The nanobody covers a patch of a DUF2958 domain-containing protein from Alphaproteobacteria where a short helix and neighbouring strands meet surface loops. The patch mixes acidic, aromatic and aliphatic side chains.

Target sequence: MQLVTAEILERLKLNNATKEGDHAPVVKFFTPWANATWLIVDIDKDDEDMMFGLCDLGLGEPELGYVLLSDLEDIRGPDDQHIERDLHFRGEHPISVYAHEARRARRVVAGD

Starting nanobody: EVQLVESGGGLVQAGGSLRLSCVASGIDVRRLILAWYRQPPGNERDWVATILGRKTYYADSVKGRFTVSRDNAKNTLYLQMNSLEPEDTATYYCWDMNNNIWGQGTLVTVSS

Modelled complex:
Amino acid sequence: MQLVTAEILERLKLNNATKEGDHAPVVKFFTPWANATWLIVDIDKDDEDMMFGLCDLGLGEPELGYVLLSDLEDIRGPDDQHIERDLHFRGEHPISVYAHEARRARRVVAGD
Amino acid sequence: EVQLVESGGGLVQAGGSLRLSCVASGIDVRRLILAWYRQPPGNERDWVATILGRKTYYADSVKGRFTVSRDNAKNTLYLQMNSLEPEDTATYYCWDMNNNIWGQGTLVTVSS
């Protein structure tokens, strides 16, 4: 599946344009074969590969940071599985709220 | 068959350096989330570092001293360990998160 659609890209760029805001994440990515999760807030206006969000590799250390879209698109799990976009995810809170809850829980808590 | 084989462990004095290697076969390291773990004598395995694409992540205890890297042409993961301390004494394992495959480990002993 496509991780960042044209509609998602537009929303991510709008958030990047107002960096001072505490934006809700636009999209959630996850590994269907493991416990990694990404809540993506924005994408760089000059580099559509550079995403920012809450990154949880399933290792108990969720953190805000950058991740490259092309790196996520290259990852393969068992039986040639890919990282997927959660089609049911809705960002109902500012990213700071998700980050705070994730640090307490030692994992992203974003409704399955 | 996917296999991971660590090497480069040994005895080193405190303050010294070692570089560990993890050679993968049967799978392309570019498509993997790869990690280093270590198991001190008599203790559980602790996370050390992870590489996903071009991004690296480190446990607080090793930040600034250890560097994880990948050589795609050699299908090899590295851990450069500098400023070693006796507390770094452990068996070091590489882990393929995507397939849940562990290497057999390489022993690092740091003498005071």

Residues are numbered sequentially along each chain, not by an antibody scheme. All structures and binding effects here are model predictions, and experiments might show otherwise. Each mutant is made from, and compared with, the working design, meaning the best so far.

Problem: What happens with R31K in the nanobody's CDR1 and R54E in its CDR2?

Solution: The mutant ranks far lower, with no reliable binding pose. R31 lies against target R76, sharing a backbone hydrogen bond despite their like charges. R54 forms salt bridges with target D49 and D71, touches L68, and hydrogen bonds to S70 and, through backbone, to D71. Lysine keeps its position's charge, whereas glutamate brings an acid among acids, making R54E the likelier cause.

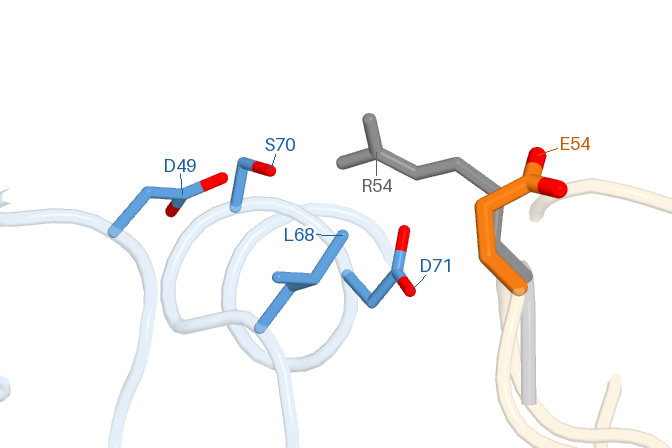
R54E near target D49, L68, S70 and D71, with the old side chain gray, the new one orange and target residues blue. Each close-up shows one of several predicted models, with close polar atoms joined by dashes; the description keeps to bonds found in a majority of the models.

Problem: How does G53H, in CDR2, fare?

Solution: Predicted affinity decreases sharply. G53 only grazes target D71, and the histidine mutant cannot be placed with confidence. The ring may fit poorly beside the helix, though the contacts do not establish why.

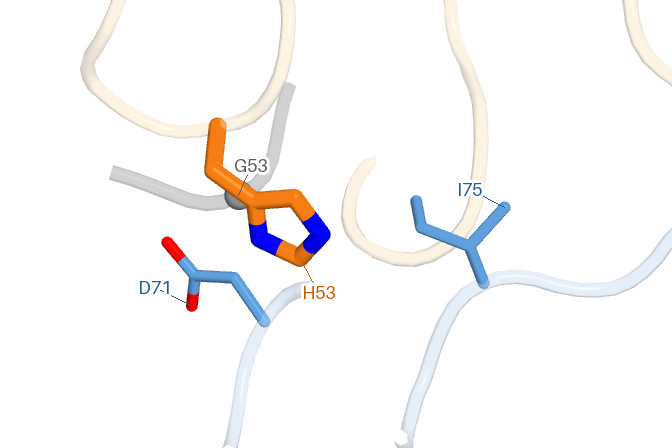
G53H beside target D71 and I75.

Problem: What about R31T with N98P in CDR3?

Solution: This pair is expected to hurt badly, and its pose is uncertain. N98 rests against target W33 and hydrogen bonds to the backbone of R76. Proline cannot donate a hydrogen bond, and threonine lacks the reach of R31, so either could be responsible.

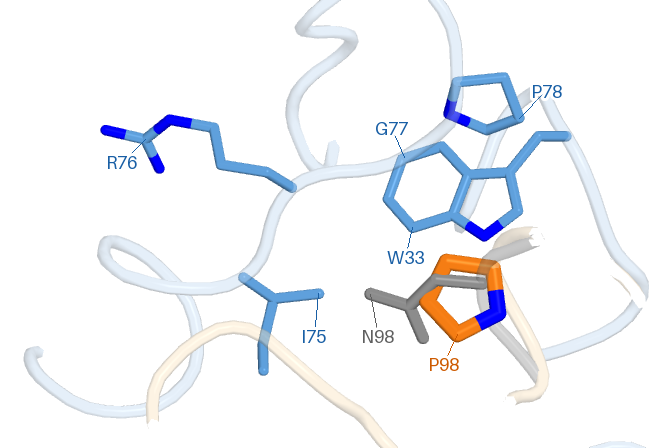
N98P overlaid on the working design's pose, near target W33, R76 and P78.

Problem: How do the CDR2 mutations L52F and R54V affect the ranking?

Solution: The mutant falls far below the working design, without a dependable pose. L52 sits against the hydrophobic target residues W38 and L72. Phenylalanine preserves that character with more bulk, while valine cannot make the salt bridges of R54. Their effects are not separated here.

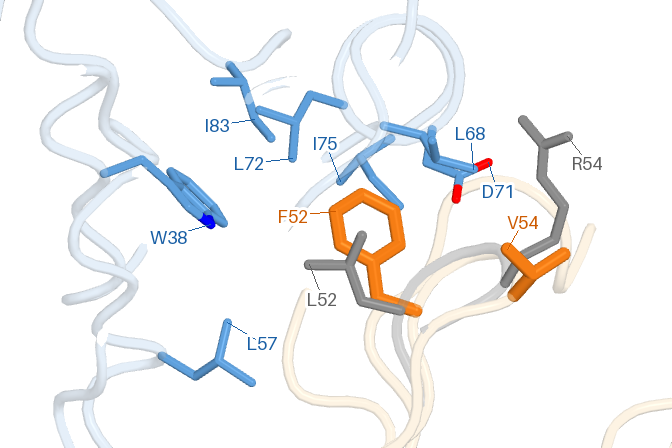
L52F and R54V overlaid on the working design's pose, near target W38, L68, D71 and L72.

Problem: What follows from Y57D in CDR2 together with N98S?

Solution: The mutant is predicted to bind worse, and its placement is unsure. The nanobody's Y57 leans on target L57 and E63, a hydrophobic and an acidic neighbour that both seem ill suited to aspartate. Serine may also be too short to replace N98 at target W33 and R76.

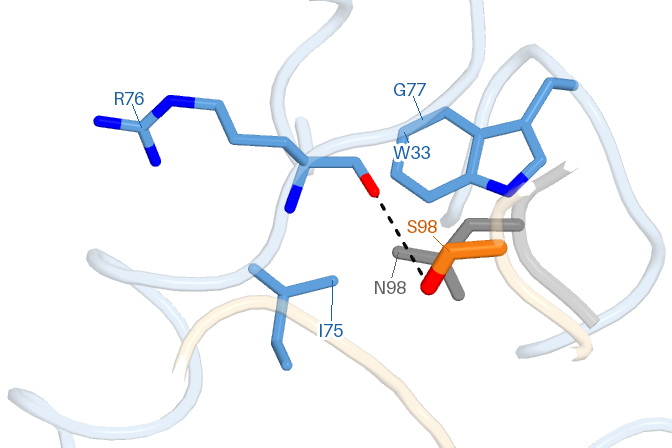
N98S near target W33 and R76.

Problem: What does R54L do alone?

Solution: It is expected to reduce affinity greatly, and no trustworthy pose emerges. Leucine might still touch target L68, but its side chain offers nothing to D49, S70 or D71. Arginine's polar contacts therefore appear important.

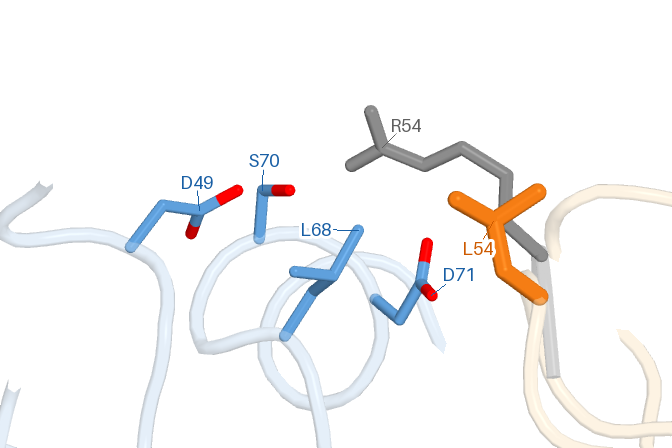
R54L among target D49, L68, S70 and D71.

Problem: How does CDR1 respond to R31Q and I33T?

Solution: The pair ranks much lower, leaving the pose unresolved. Glutamine removes the like charge beside target R76, but any benefit is not apparent. I33 meets target I75, a hydrophobic contact that the smaller, more polar threonine may weaken. Neither mutation can be singled out.

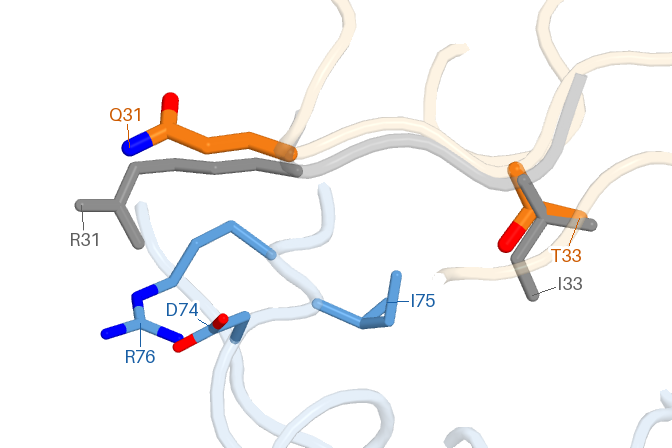
R31Q and I33T overlaid on the working design's pose, near target D74, I75 and R76.

Problem: What comes of L32T in CDR1 with M97Y in CDR3?

Solution: Predicted affinity increases greatly, and this becomes the working design. M97 touches only target L59, whereas Y97 contacts A34, L57 and L59 and hydrogen bonds to the backbone of L57. Nanobody position 32 remains peripheral, brushing target I75. The nanobody's W95 takes over from W47 against target L59, and L52 loses target W38. Tyrosine's broad ring and hydroxyl plausibly explain the gain, although the mutations are not tested apart.

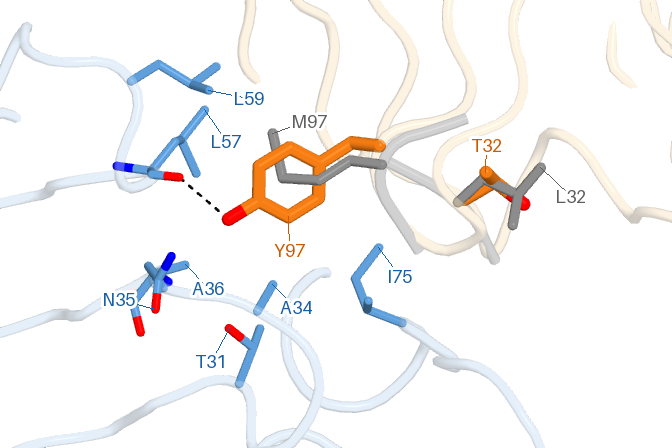
M97Y and L32T with target A34, L57, L59 and I75.

Problem: On this background, what is the effect of R54E?

Solution: The mutant is predicted to bind far worse. E54 keeps the contact with target L68 and the backbone hydrogen bond to D71, but loses the salt bridges and the bond to S70. Nanobody I33 gains target L57, while Y57 loses target E63. Charge reversal beside the aspartates is the likely problem.

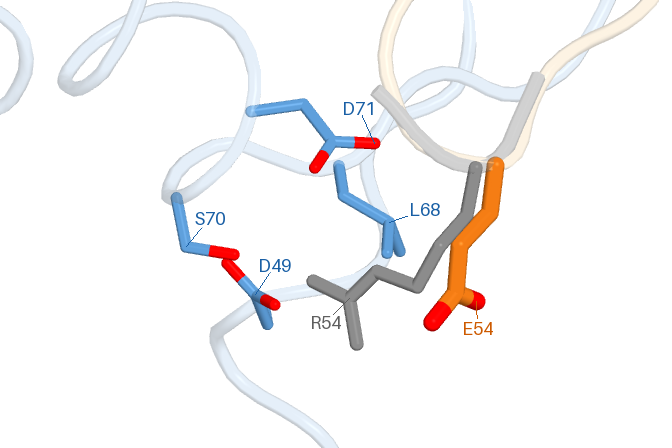
R54E beside target D49, L68, S70 and D71.

Problem: How does G53R fare with N99L in CDR3?

Solution: The combination is expected to hurt severely. G53 and N99 only skim target D71 and P78, respectively, and the mutant has no convincing pose. The contacts leave the cause open.

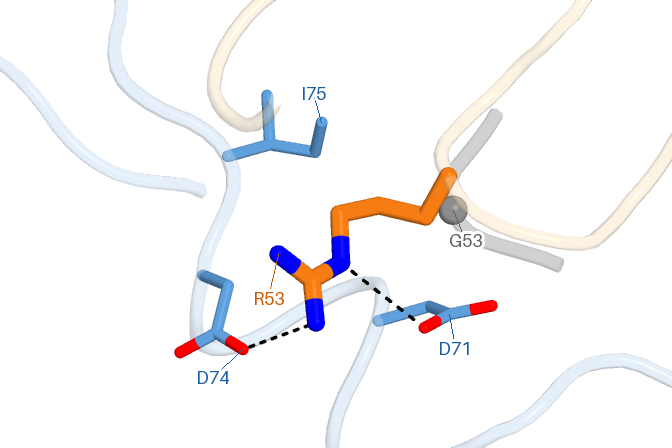
G53R near target D71, D74 and I75.

Problem: What does K55M do in CDR2?

Solution: It ranks lower. K55 at this stage only brushes target E63, Y66 and D71, while M55 settles against Y66 and L68. Nanobody Y57 loses target E63. Giving up a positive charge near acids may outweigh the added packing in this setting, but that is uncertain.

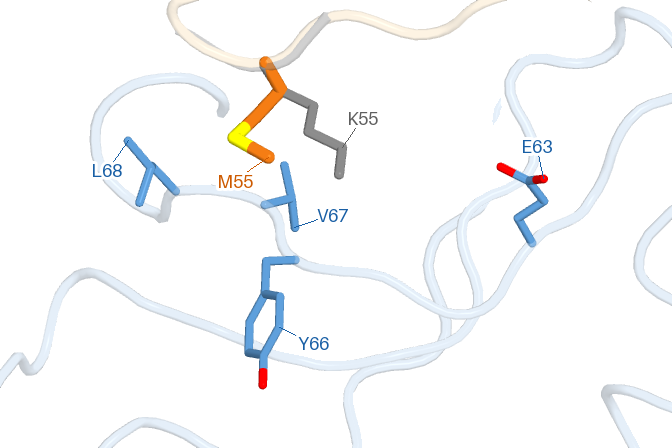
K55M near target E63, Y66 and L68.

Problem: What if G53R is paired with N99F?

Solution: Predicted affinity drops steeply. Yet R53 contacts target D71, D74 and I75 and forms salt bridges with both aspartates, F99 lies on target P78, and N98 gains a hydrogen bond to target W33. These additions do not explain the outcome, and they show that more contacts need not mean a better design.

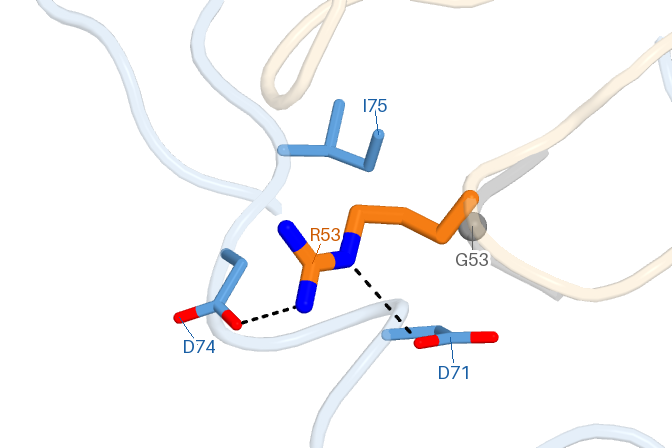
G53R with target D71, D74 and I75.

Problem: What happens with G53P?

Solution: It is expected to enhance affinity and joins the working design. Where glycine scarcely reaches the target, proline fits against D71 and I75. Its neighbour R54 gives up target D49 but now packs against S70 and D71, adds a hydrogen bond to the S70 backbone, and forms salt bridges with D71 and D74. Nanobody Y57 loses target E63. A compact ring may fill the space and steady the loop in a way that histidine and arginine do not.

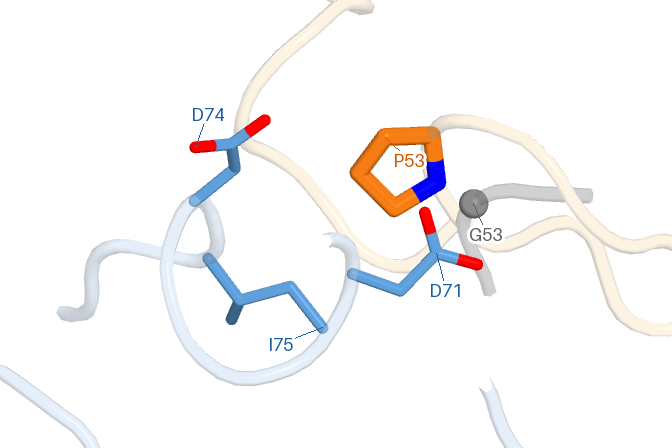
G53P beside target D71, D74 and I75.

Problem: How do R54F and Y57R perform together?

Solution: The mutant ranks far lower and cannot be positioned reliably. Phenylalanine cannot reproduce the salt bridges of R54 with target D71 and D74, and arginine at 57 evidently does not compensate. Replacing Y57, which now hydrogen bonds to the backbone of target Y66, may carry its own cost.

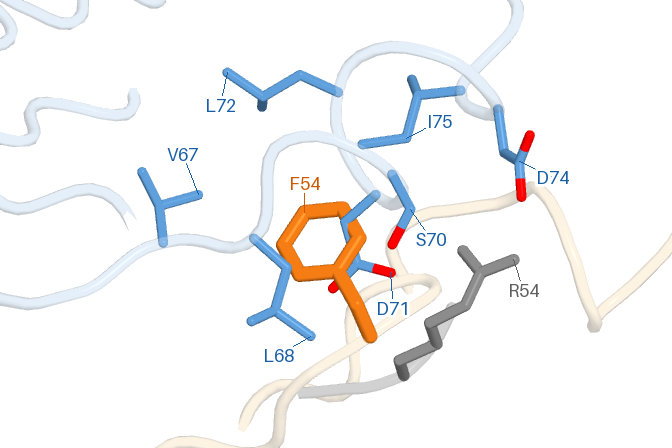
R54F overlaid on the working design's pose, near target L68, S70, D71 and D74.

Problem: What results from I33T with R54E?

Solution: Much weaker binding is predicted, with the pose in doubt. Threonine trims the hydrophobic partner of target I75, and glutamate would face target D71 and D74. Since R54E alone ranked far lower earlier, this says little about I33T.

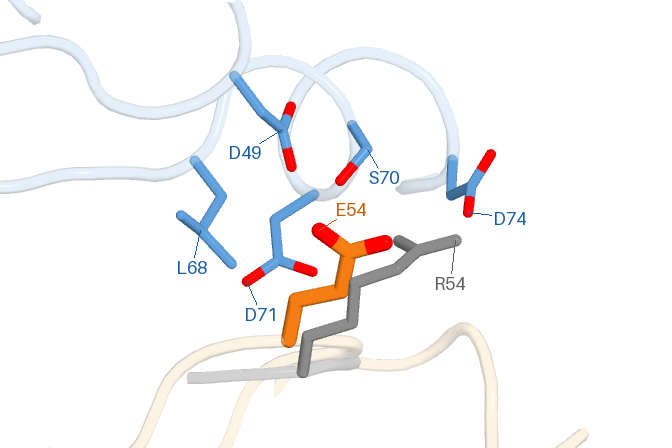
R54E overlaid on the working design's pose, near target S70, D71 and D74.

Problem: How does L52R affect the design?

Solution: It is expected to reduce affinity sharply, and no credible pose is found. L52 now lies against target D71 and I75. Although an acid is close, arginine would probably push its charge toward the hydrophobic target residues W38, L72 and I75.

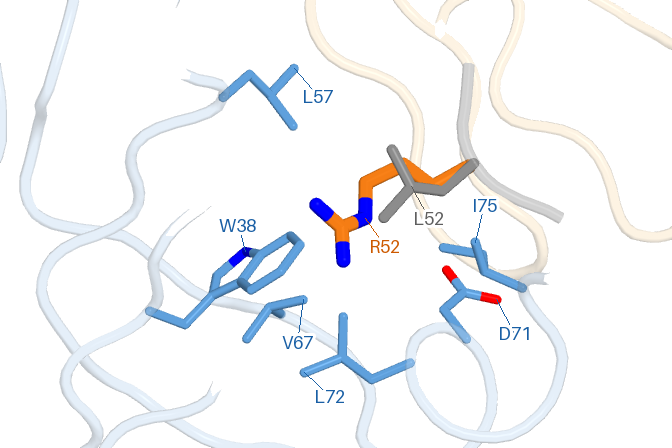
L52R overlaid on the working design's pose, near target W38, D71, L72 and I75.

Problem: What do L52F and K55M do together?

Solution: The mutant is predicted to bind better and becomes the working design. F52 keeps target D71 and I75 and also reaches W38. M55 matches the contacts K55 has by now, touching target Y66 and L68 with a backbone hydrogen bond to D71. The added aromatic contact is a plausible source of the gain, but it is not isolated. Both mutations appeared in lower-ranking mutants, L52F alongside R54V and K55M before G53P, so context seems to matter.

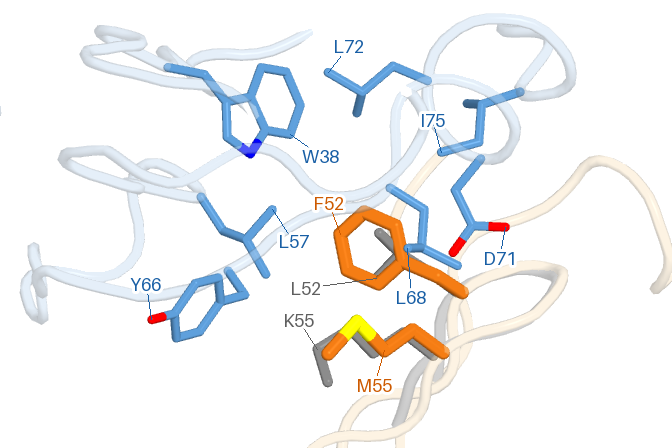
L52F and K55M with target W38, Y66, L68, D71 and I75.

This design is the overall best. It carries L32T, L52F, G53P, K55M and M97Y, ranks far above the start, and has a confidently predicted interface.

Final nanobody: EVQLVESGGGLVQAGGSLRLSCVASGIDVRRTILAWYRQPPGNERDWVATIFPRMTYYADSVKGRFTVSRDNAKNTLYLQMNSLEPEDTATYYCWDYNNNIWGQGTLVTVSS

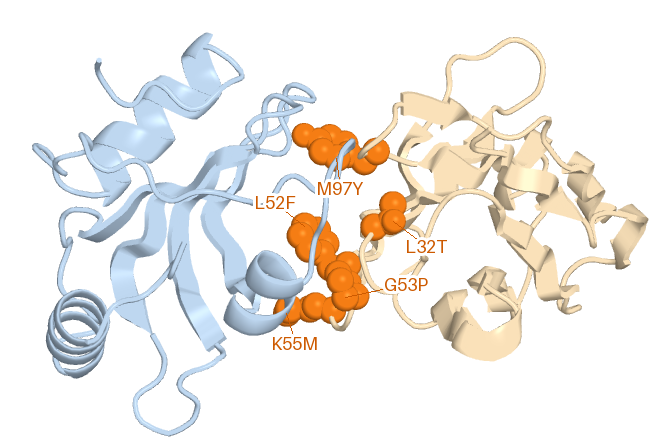
The final complex, with the target pale blue, the nanobody pale orange and side chains that differ from the start as orange spheres.

For this target, the predictions favor arginine at nanobody position 54, facing target S70 and the acids D71 and D74. Beside it, they favor a compact proline at 53 and a hydrophobic side chain at 52, with phenylalanine reaching target W38 and I75. Methionine at 55 is supported only in that company. In CDR3, the favored design uses tyrosine at 97 to cover target A34, L57 and L59 and bond to the backbone, with T32 carried along in CDR1.

The nanobody's R31, I33, Y57 and N98 also contact the target and seem worth keeping, though each was changed only in pairs. The predictions argue against acidic or hydrophobic replacements at 54, arginine at 52, and histidine or, in the pairs tried, arginine at 53.